# Editing a minibinder against a Nocardioides pyridoxamine 5'-phosphate oxidase family protein

How does a small helical protein hold a surface that mixes nonpolar patches with charged side chains and exposed backbone? It has to cover the greasy parts while compensating any polar group it takes out of water. That is the problem posed by this site on a pyridoxamine 5'-phosphate oxidase family protein from Nocardioides.

Target sequence: MNADERWFQGHLRELDEAECWELLRSCEVGRVAYVDARGPMVVPVTFVAEDASLLFRVSAYSELARHLPGAEAALEVDDIDYFTRSGWSVVLRGPIEVVPSDELPPVDARPTPWPEGQRSLYLRLTAALVTGRRLLEA

Starting binder, 77 residues: SNEELYELLEEAMERFEEAEDDEEWRELLIEFMEEAEEENPDFDYDEYIEALENDPDADLDYVYGLIMVKFRKVLRQ

Predicted complex (target, then binder):
Amino acid sequence: MNADERWFQGHLRELDEAECWELLRSCEVGRVAYVDARGPMVVPVTFVAEDASLLFRVSAYSELARHLPGAEAALEVDDIDYFTRSGWSVVLRGPIEVVPSDELPPVDARPTPWPEGQRSLYLRLTAALVTGRRLLEA
Amino acid sequence: SNEELYELLEEAMERFEEAEDDEEWRELLIEFMEEAEEENPDFDYDEYIEALENDPDADLDYVYGLIMVKFRKVLRQ
Repeated sequence: MNADERWFQGHLRELDEAECWELLRSCEVGRVAYVDARGPMVVPVTFVAEDASLLFRVSAYSELARHLPGAEAALEVDDIDYFTRSGWSVVLRGPIEVVPSDELPPVDARPTPWPEGQRSLYLRLTAALVTGRRLLEA
Repeated sequence: SNEELYELLEEAMERFEEAEDDEEWRELLIEFMEEAEEENPDFDYDEYIEALENDPDADLDYVYGLIMVKFRKVLRQ
């Protein structure tokens, strides 16, 4: 086996789009990235995966509610095992839109509330770009 | 200026958080939109103001989100 074959057995494999969506459907927490006046920011959010989009929520009077509606943003989801350092990461990029109340799924199919009791703003990130990687460990 | 608009929004957010019910929130949203139009004529909230004034079943959460979309668009100009 030569050096080129060793790096192909290596540490990263690109996921196709169907694999990315399959992984996203098994998760409920991700990280949204955006830019504000102080630079890039990353904040955790809860979400549910839809056919080509993620439905997520923010507290209505939060910094996220001030910056995300109508913005272009990125959202990252991963599941990486601490000991083996293997797993996967998926990044979505696209526009964020506000969701009308009559287009929300039933309450039990919505993202988990955080924090409890606050008024929520529901946002949808439509995935214009989906990329994913699987980290392989020997 | 954009700094004055940011201060307007910050003050409005504090009032929104203290609203006791949806009727008070509706009134505060209308006030915010009117104040924003006074500060910068590029804001065009007239259709949202009309919706909140004339439709008791208006989707307040959705309109709030749309207010924020337009606010950001004006600031980016």

Much of the site lies in the target's loops, which present an aromatic ring at Tyr61, prolines at Pro69 and Pro100, and a positive charge at Arg119. Its helices add Arg66 and Ser101, and its strands add Val98 and Leu121.

Each round edits the incumbent, the best design so far. Every structure and outcome here reflects a computed view of the interface, not a laboratory measurement.

## Met13→Asp

Does Met13→Asp weaken or strengthen the binder's predicted grip? It weakens it greatly.

Met13, in the binder's first helix, lies against the target's Tyr61 and Arg66. With aspartate, no reliable bound arrangement emerges. An acid near an arginine may look attractive, but this short, charged side chain probably cannot replace methionine's long nonpolar surface.

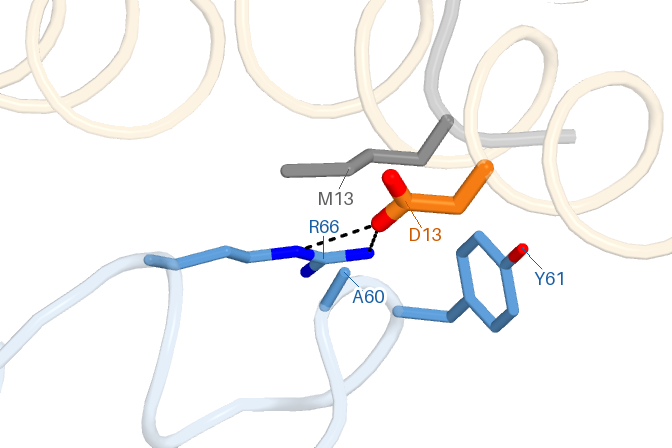
Met13→Asp beside target Ala60, Tyr61 and Arg66, with the old side chain gray, the new one orange and target residues blue. Only one of the repeated predictions is pictured each time, with dashes for its possible hydrogen bonds; the text goes by what most predictions agree on, which may be fewer bonds.

## Tyr62→Trp

Would Tyr62→Trp leave the design binding any differently from the incumbent? Yes, far more weakly in the prediction.

The binder's Tyr62, in helix 4, covers the target's Val98, Val99 and Pro100. The tryptophan variant cannot be placed with confidence. This nonpolar patch should welcome a ring, so the larger double ring may simply not fit.

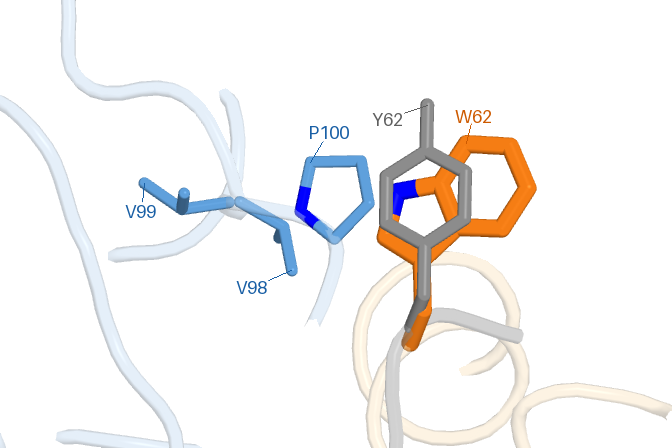
Tyr62→Trp beside target Val98, Val99 and Pro100.

## Met13→Ala

If Met13→Ala were made, would binding suffer? Yes, it is predicted to suffer.

Methionine reaches both Tyr61 and Arg66 of the target, whereas alanine only grazes Arg66. Elsewhere, binder Trp25 loses its hydrogen bond to target Tyr61 and binder Tyr64 leaves target Leu121, although binder Asp61 gains packing against target Arg119. Removing this bulk seems to unsettle the wider interface.

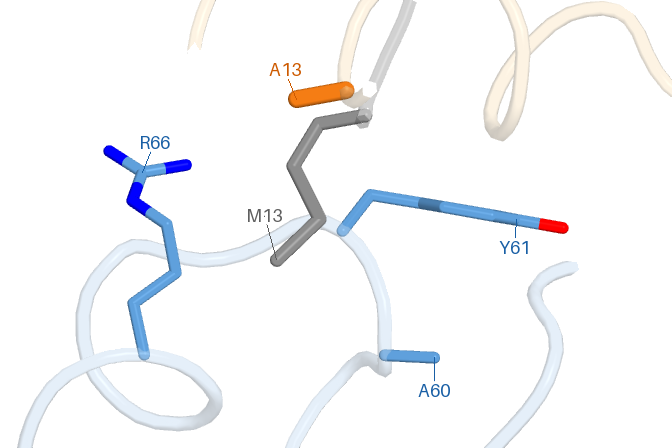
Met13→Ala beside target Ala60, Tyr61 and Arg66.

## Asp59→Ser

How does Asp59→Ser change predicted affinity? It lowers it sharply.

From a binder loop, Asp59 sits against the target's Ser101 and hydrogen-bonds to both its backbone and its side chain. The serine variant has no convincing docked position. Serine is still polar, but one hydroxyl probably cannot do the work of a carboxylate's two oxygens.

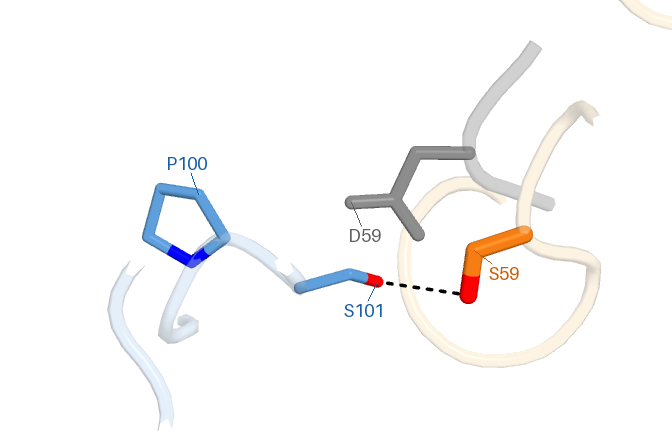
Asp59→Ser beside target Pro100 and Ser101.

## Gly65→Leu

What happens to predicted affinity with Gly65→Leu? It falls steeply.

Gly65, in binder helix 4, only brushes the target's Pro69, Val98 and Leu121. That could suggest a greasy cavity to fill, yet leucine leaves the complex uncertain. More likely, the absence of a side chain lets the helix come close to the target.

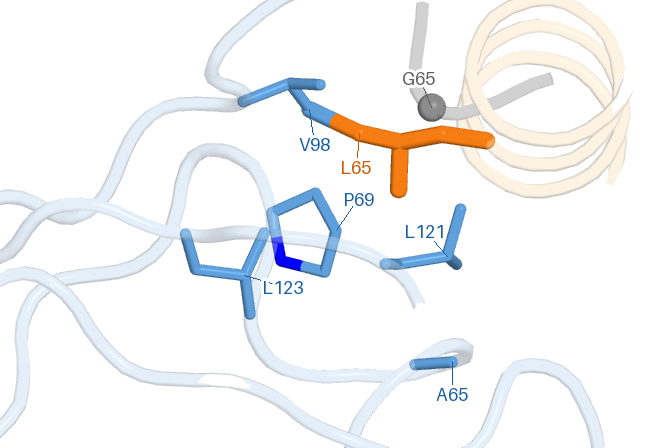
Gly65→Leu among target Ala65, Pro69, Val98, Leu121 and Leu123.

## Ala51→Ile

Does Ala51→Ile weaken or strengthen the modelled grip? It strengthens it, and this variant becomes the incumbent.

Position 51, in binder helix 3, makes no lasting contact with the target as either residue, so its contacts do not explain the gain. Isoleucine might improve the binder's internal packing, but that is conjecture.

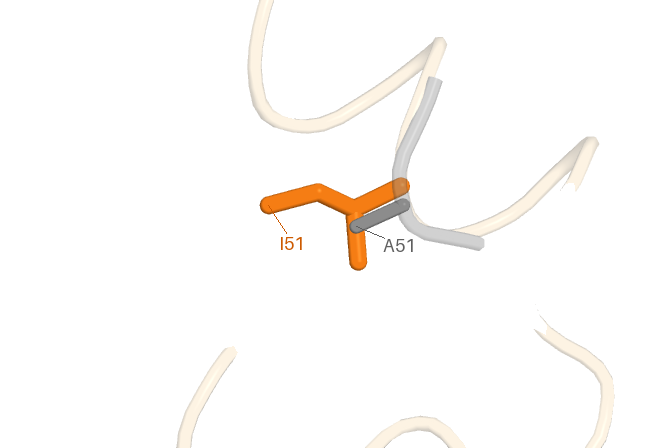
Ala51→Ile, with no target residue near enough to draw.

## Met13→Ala, with Ile51 in place

Would Met13→Ala make this incumbent bind any differently? Yes, it is expected to bind much more weakly.

Here the binder's methionine rests on the target's Tyr61, while alanine manages only a glancing touch on target Arg66. The edit has now lost in two backgrounds, which suggests that position 13 needs enough length to reach the tyrosine.

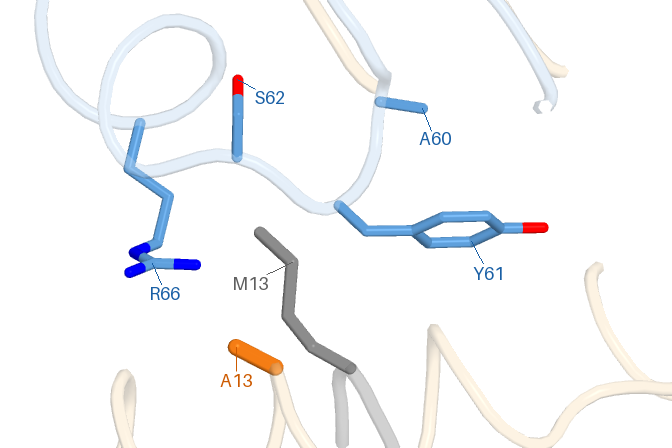
Met13→Ala beside target Ala60, Tyr61, Ser62 and Arg66.

## Asp61→Tyr

Would binding suffer under Asp61→Tyr? Yes, computed binding declines.

The binder's Asp61, in helix 4, forms a salt bridge with the target's Arg119. Tyrosine instead lies against target Arg119 and Ser120. Aromatic rings can pair well with arginine, but here that contact appears to be worth less than the opposite charge.

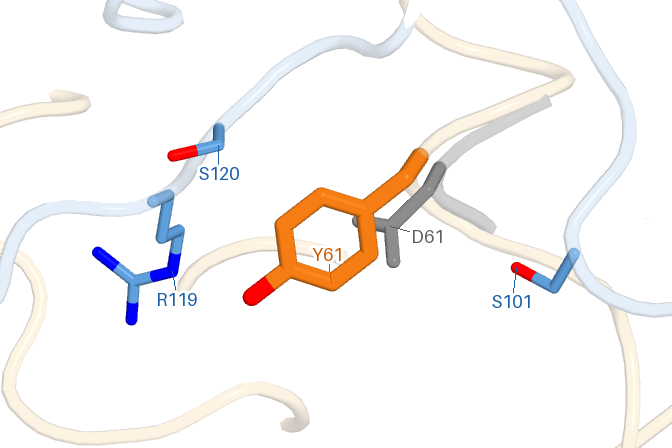
Asp61→Tyr beside target Ser101, Arg119 and Ser120.

## Arg72→Asn

How does Arg72→Asn change expected affinity? It raises it, and the edit joins Ile51 in the incumbent.

Arg72, in binder helix 4, touches the target's His67 and Ala71 and hydrogen-bonds to its backbone at Pro69 and Gly70. Asparagine trades these for a hydrogen bond to the backbone of target Arg66. A compact, neutral amide may suit this exposed backbone better than a flexible cation near a target arginine. More contacts need not mean a better design.

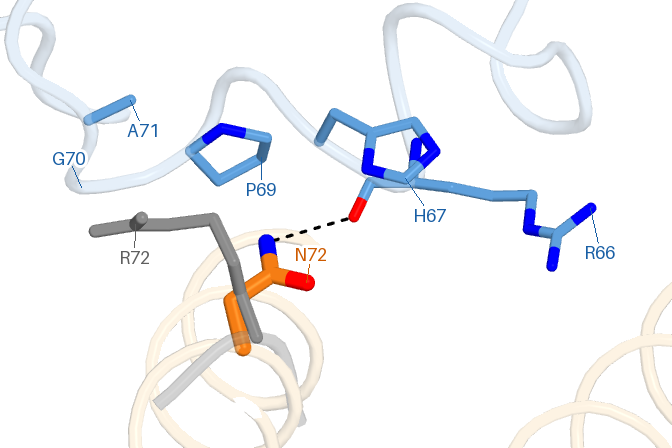
Arg72→Asn beside target Arg66, His67, Pro69, Gly70 and Ala71.

## Asp59→Ile

What does Asp59→Ile do to predicted affinity? It drops a long way.

Isoleucine's side chain cannot make aspartate's hydrogen bonds to the target's Ser101, and no trustworthy complex results. Since serine also fares badly, this binder loop seems to depend on the carboxylate.

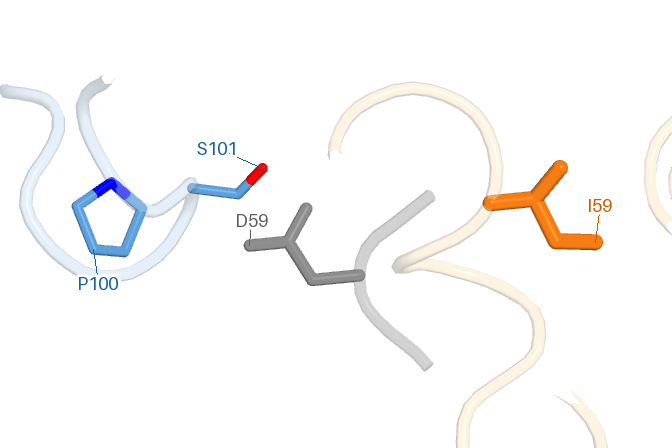
Asp59→Ile laid onto the earlier design's pose, beside target Pro100 and Ser101.

## Trp25→Glu

Does Trp25→Glu loosen or tighten the predicted grip? It loosens it severely.

Trp25, in binder helix 2, hydrogen-bonds to the target's Tyr61 and presses against both that ring and target Arg119. Glutamate keeps both kinds of contact with Tyr61 and forms a salt bridge to Arg119. However, packing is lost between binder Asp59 and target Ser101, and between binder Tyr64 and target Leu121. The broad indole probably seats the binder in a way that a charge pair cannot.

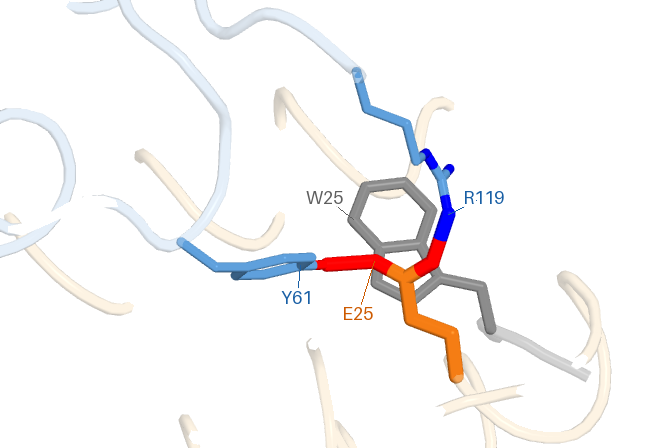
Trp25→Glu beside target Tyr61 and Arg119.

## Tyr64→Leu

Would the Tyr64→Leu variant bind any differently from the incumbent? Yes, far more weakly as modelled.

Tyr64, in binder helix 4, hydrogen-bonds to the backbone of target Ala60 and nestles against the target's Ala60, Tyr61 and Leu121. Leucine retains only the packing with Ala60. Binder Trp25 also loses its hydrogen bond to target Tyr61, and binder Asp59 its packing with target Ser101. Target Arg66 gains a salt bridge from binder Glu10 and contact with binder Met68, apparently too little to compensate.

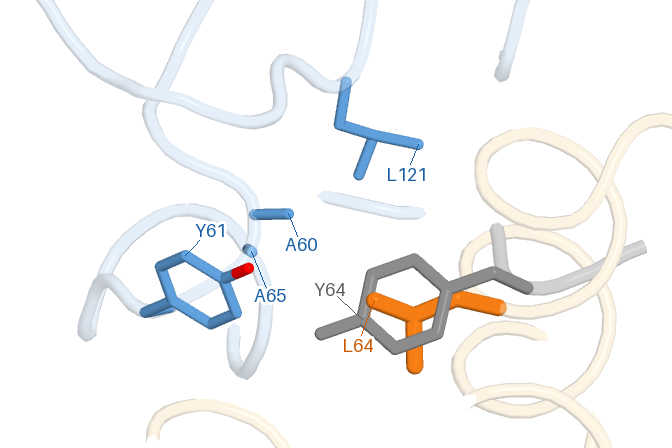
Tyr64→Leu beside target Ala60, Tyr61, Ala65 and Leu121.

## Met68→Leu

If Met68→Leu were made, would binding suffer? No, predicted binding improves, and Leu68 is carried forward with Ile51 and Asn72.

Met68, in binder helix 4, meets the target's Pro69. Leucine keeps that contact and also reaches target Ala65, so its branched shape may fit this nonpolar spot more snugly. Binder Tyr64 loses touch with target Leu121, which suggests that this contact is dispensable.

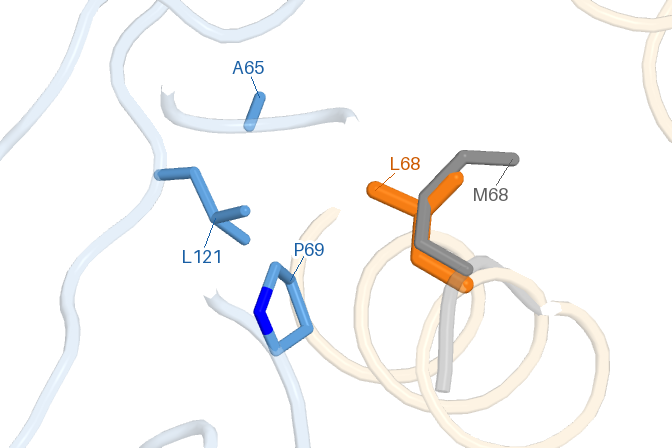
Met68→Leu beside target Ala65, Pro69 and Leu121.

## Tyr64→His

How does Tyr64→His change computed affinity? It lowers it greatly.

Histidine still lies against the target's Ala60 and Tyr61 but lacks tyrosine's hydrogen bond to the Ala60 backbone. Binder Trp25 loses both its bond and its packing with target Tyr61, while binder Arg76 gains a hydrogen bond to the backbone of target His67. Leucine and histidine both miss the Ala60 bond, pointing to the reach of tyrosine's hydroxyl as important.

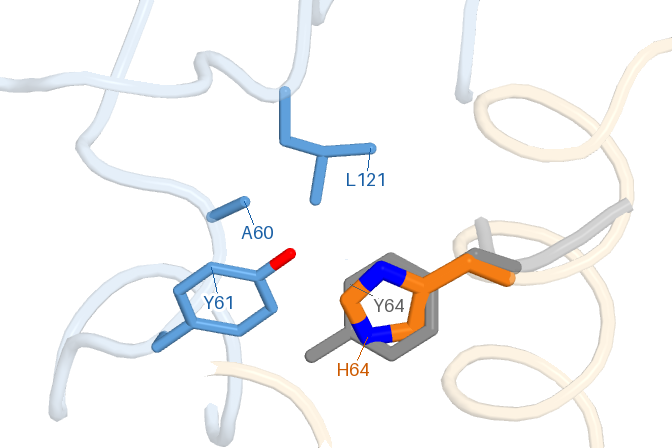
Tyr64→His beside target Ala60, Tyr61 and Leu121.

## Trp25→Gln

Where does predicted affinity go with Trp25→Gln? It falls.

Glutamine preserves the hydrogen bond to the target's Tyr61 but gives up tryptophan's packing there and on target Arg119. Binder Tyr6 also parts from target Arg66. As with glutamate, keeping the hydrogen bond seems insufficient without the large ring.

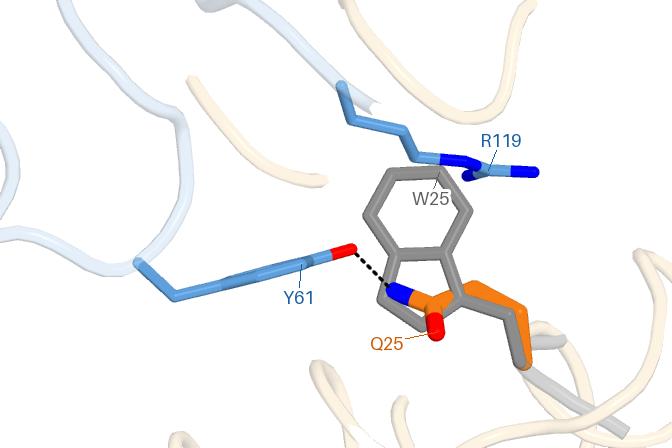
Trp25→Gln beside target Tyr61 and Arg119.

## Glu35→Ala

Does Glu35→Ala weaken or strengthen the predicted grip? Neither, it is essentially unchanged, and the incumbent keeps Glu35.

This position in binder helix 2 has no consistent contact with the target before or after the edit, which fits the neutral result.

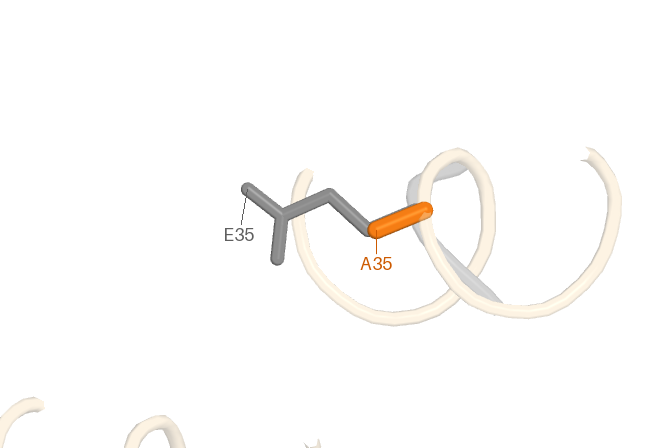
Glu35→Ala, with no target residue near enough to draw.

## Met13→Glu

Would Met13→Glu leave the design binding any differently? Yes, more weakly according to the prediction.

Glutamate keeps methionine's contact with the target's Tyr61 and replaces the packing against target Arg66 with a salt bridge. The charge pair may not repay the cost of partly removing a carboxylate from water. Taken with aspartate and alanine, this suggests that position 13 needs both length and nonpolar character.

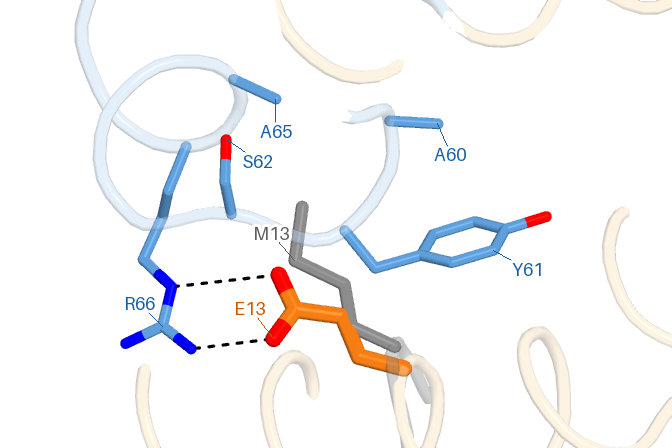
Met13→Glu beside target Ala60, Tyr61, Ser62, Ala65 and Arg66.

## What this target wants

The best design combines Ala51→Ile, Met68→Leu and Arg72→Asn. It is predicted to bind far better than the starting binder, and its interface is modelled with confidence.

Final sequence: SNEELYELLEEAMERFEEAEDDEEWRELLIEFMEEAEEENPDFDYDEYIEILENDPDADLDYVYGLILVKFNKVLRQ

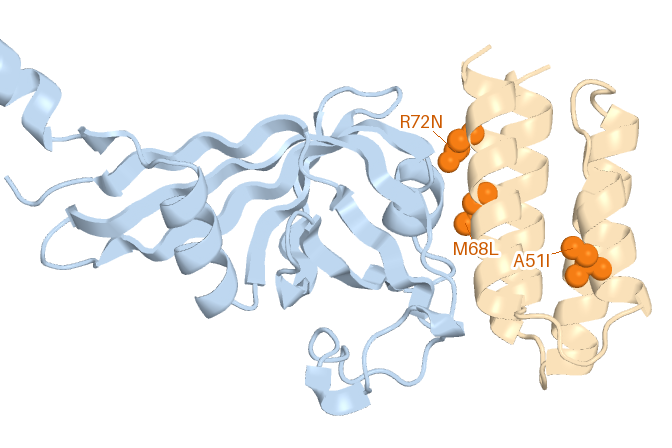
The final complex, with the target pale blue, the binder pale orange and the side chains changed from the start as orange spheres.

The predictions favor surrounding the target's Tyr61 with large side chains: a long nonpolar methionine at binder position 13, tryptophan at 25, and tyrosine at 64, which also bonds to the target's backbone. Binder Phe16 and Glu17 touch the same residue but are untested. Aspartate is favored at binder position 59, for hydrogen bonds to target Ser101, and at 61, for a salt bridge to target Arg119.

Further along binder helix 4, they favor tyrosine at 62 over the valine and proline patch, glycine at 65, leucine at 68 against target Ala65 and Pro69, and asparagine at 72 facing exposed backbone. Away from the interface, isoleucine at 51 helps for reasons that remain unclear.

They argue against adding bulk at binder positions 62 or 65, removing the acids at 59 or 61, shortening 13, 25 or 64, and trading broad packing at 13 or 25 for a salt bridge.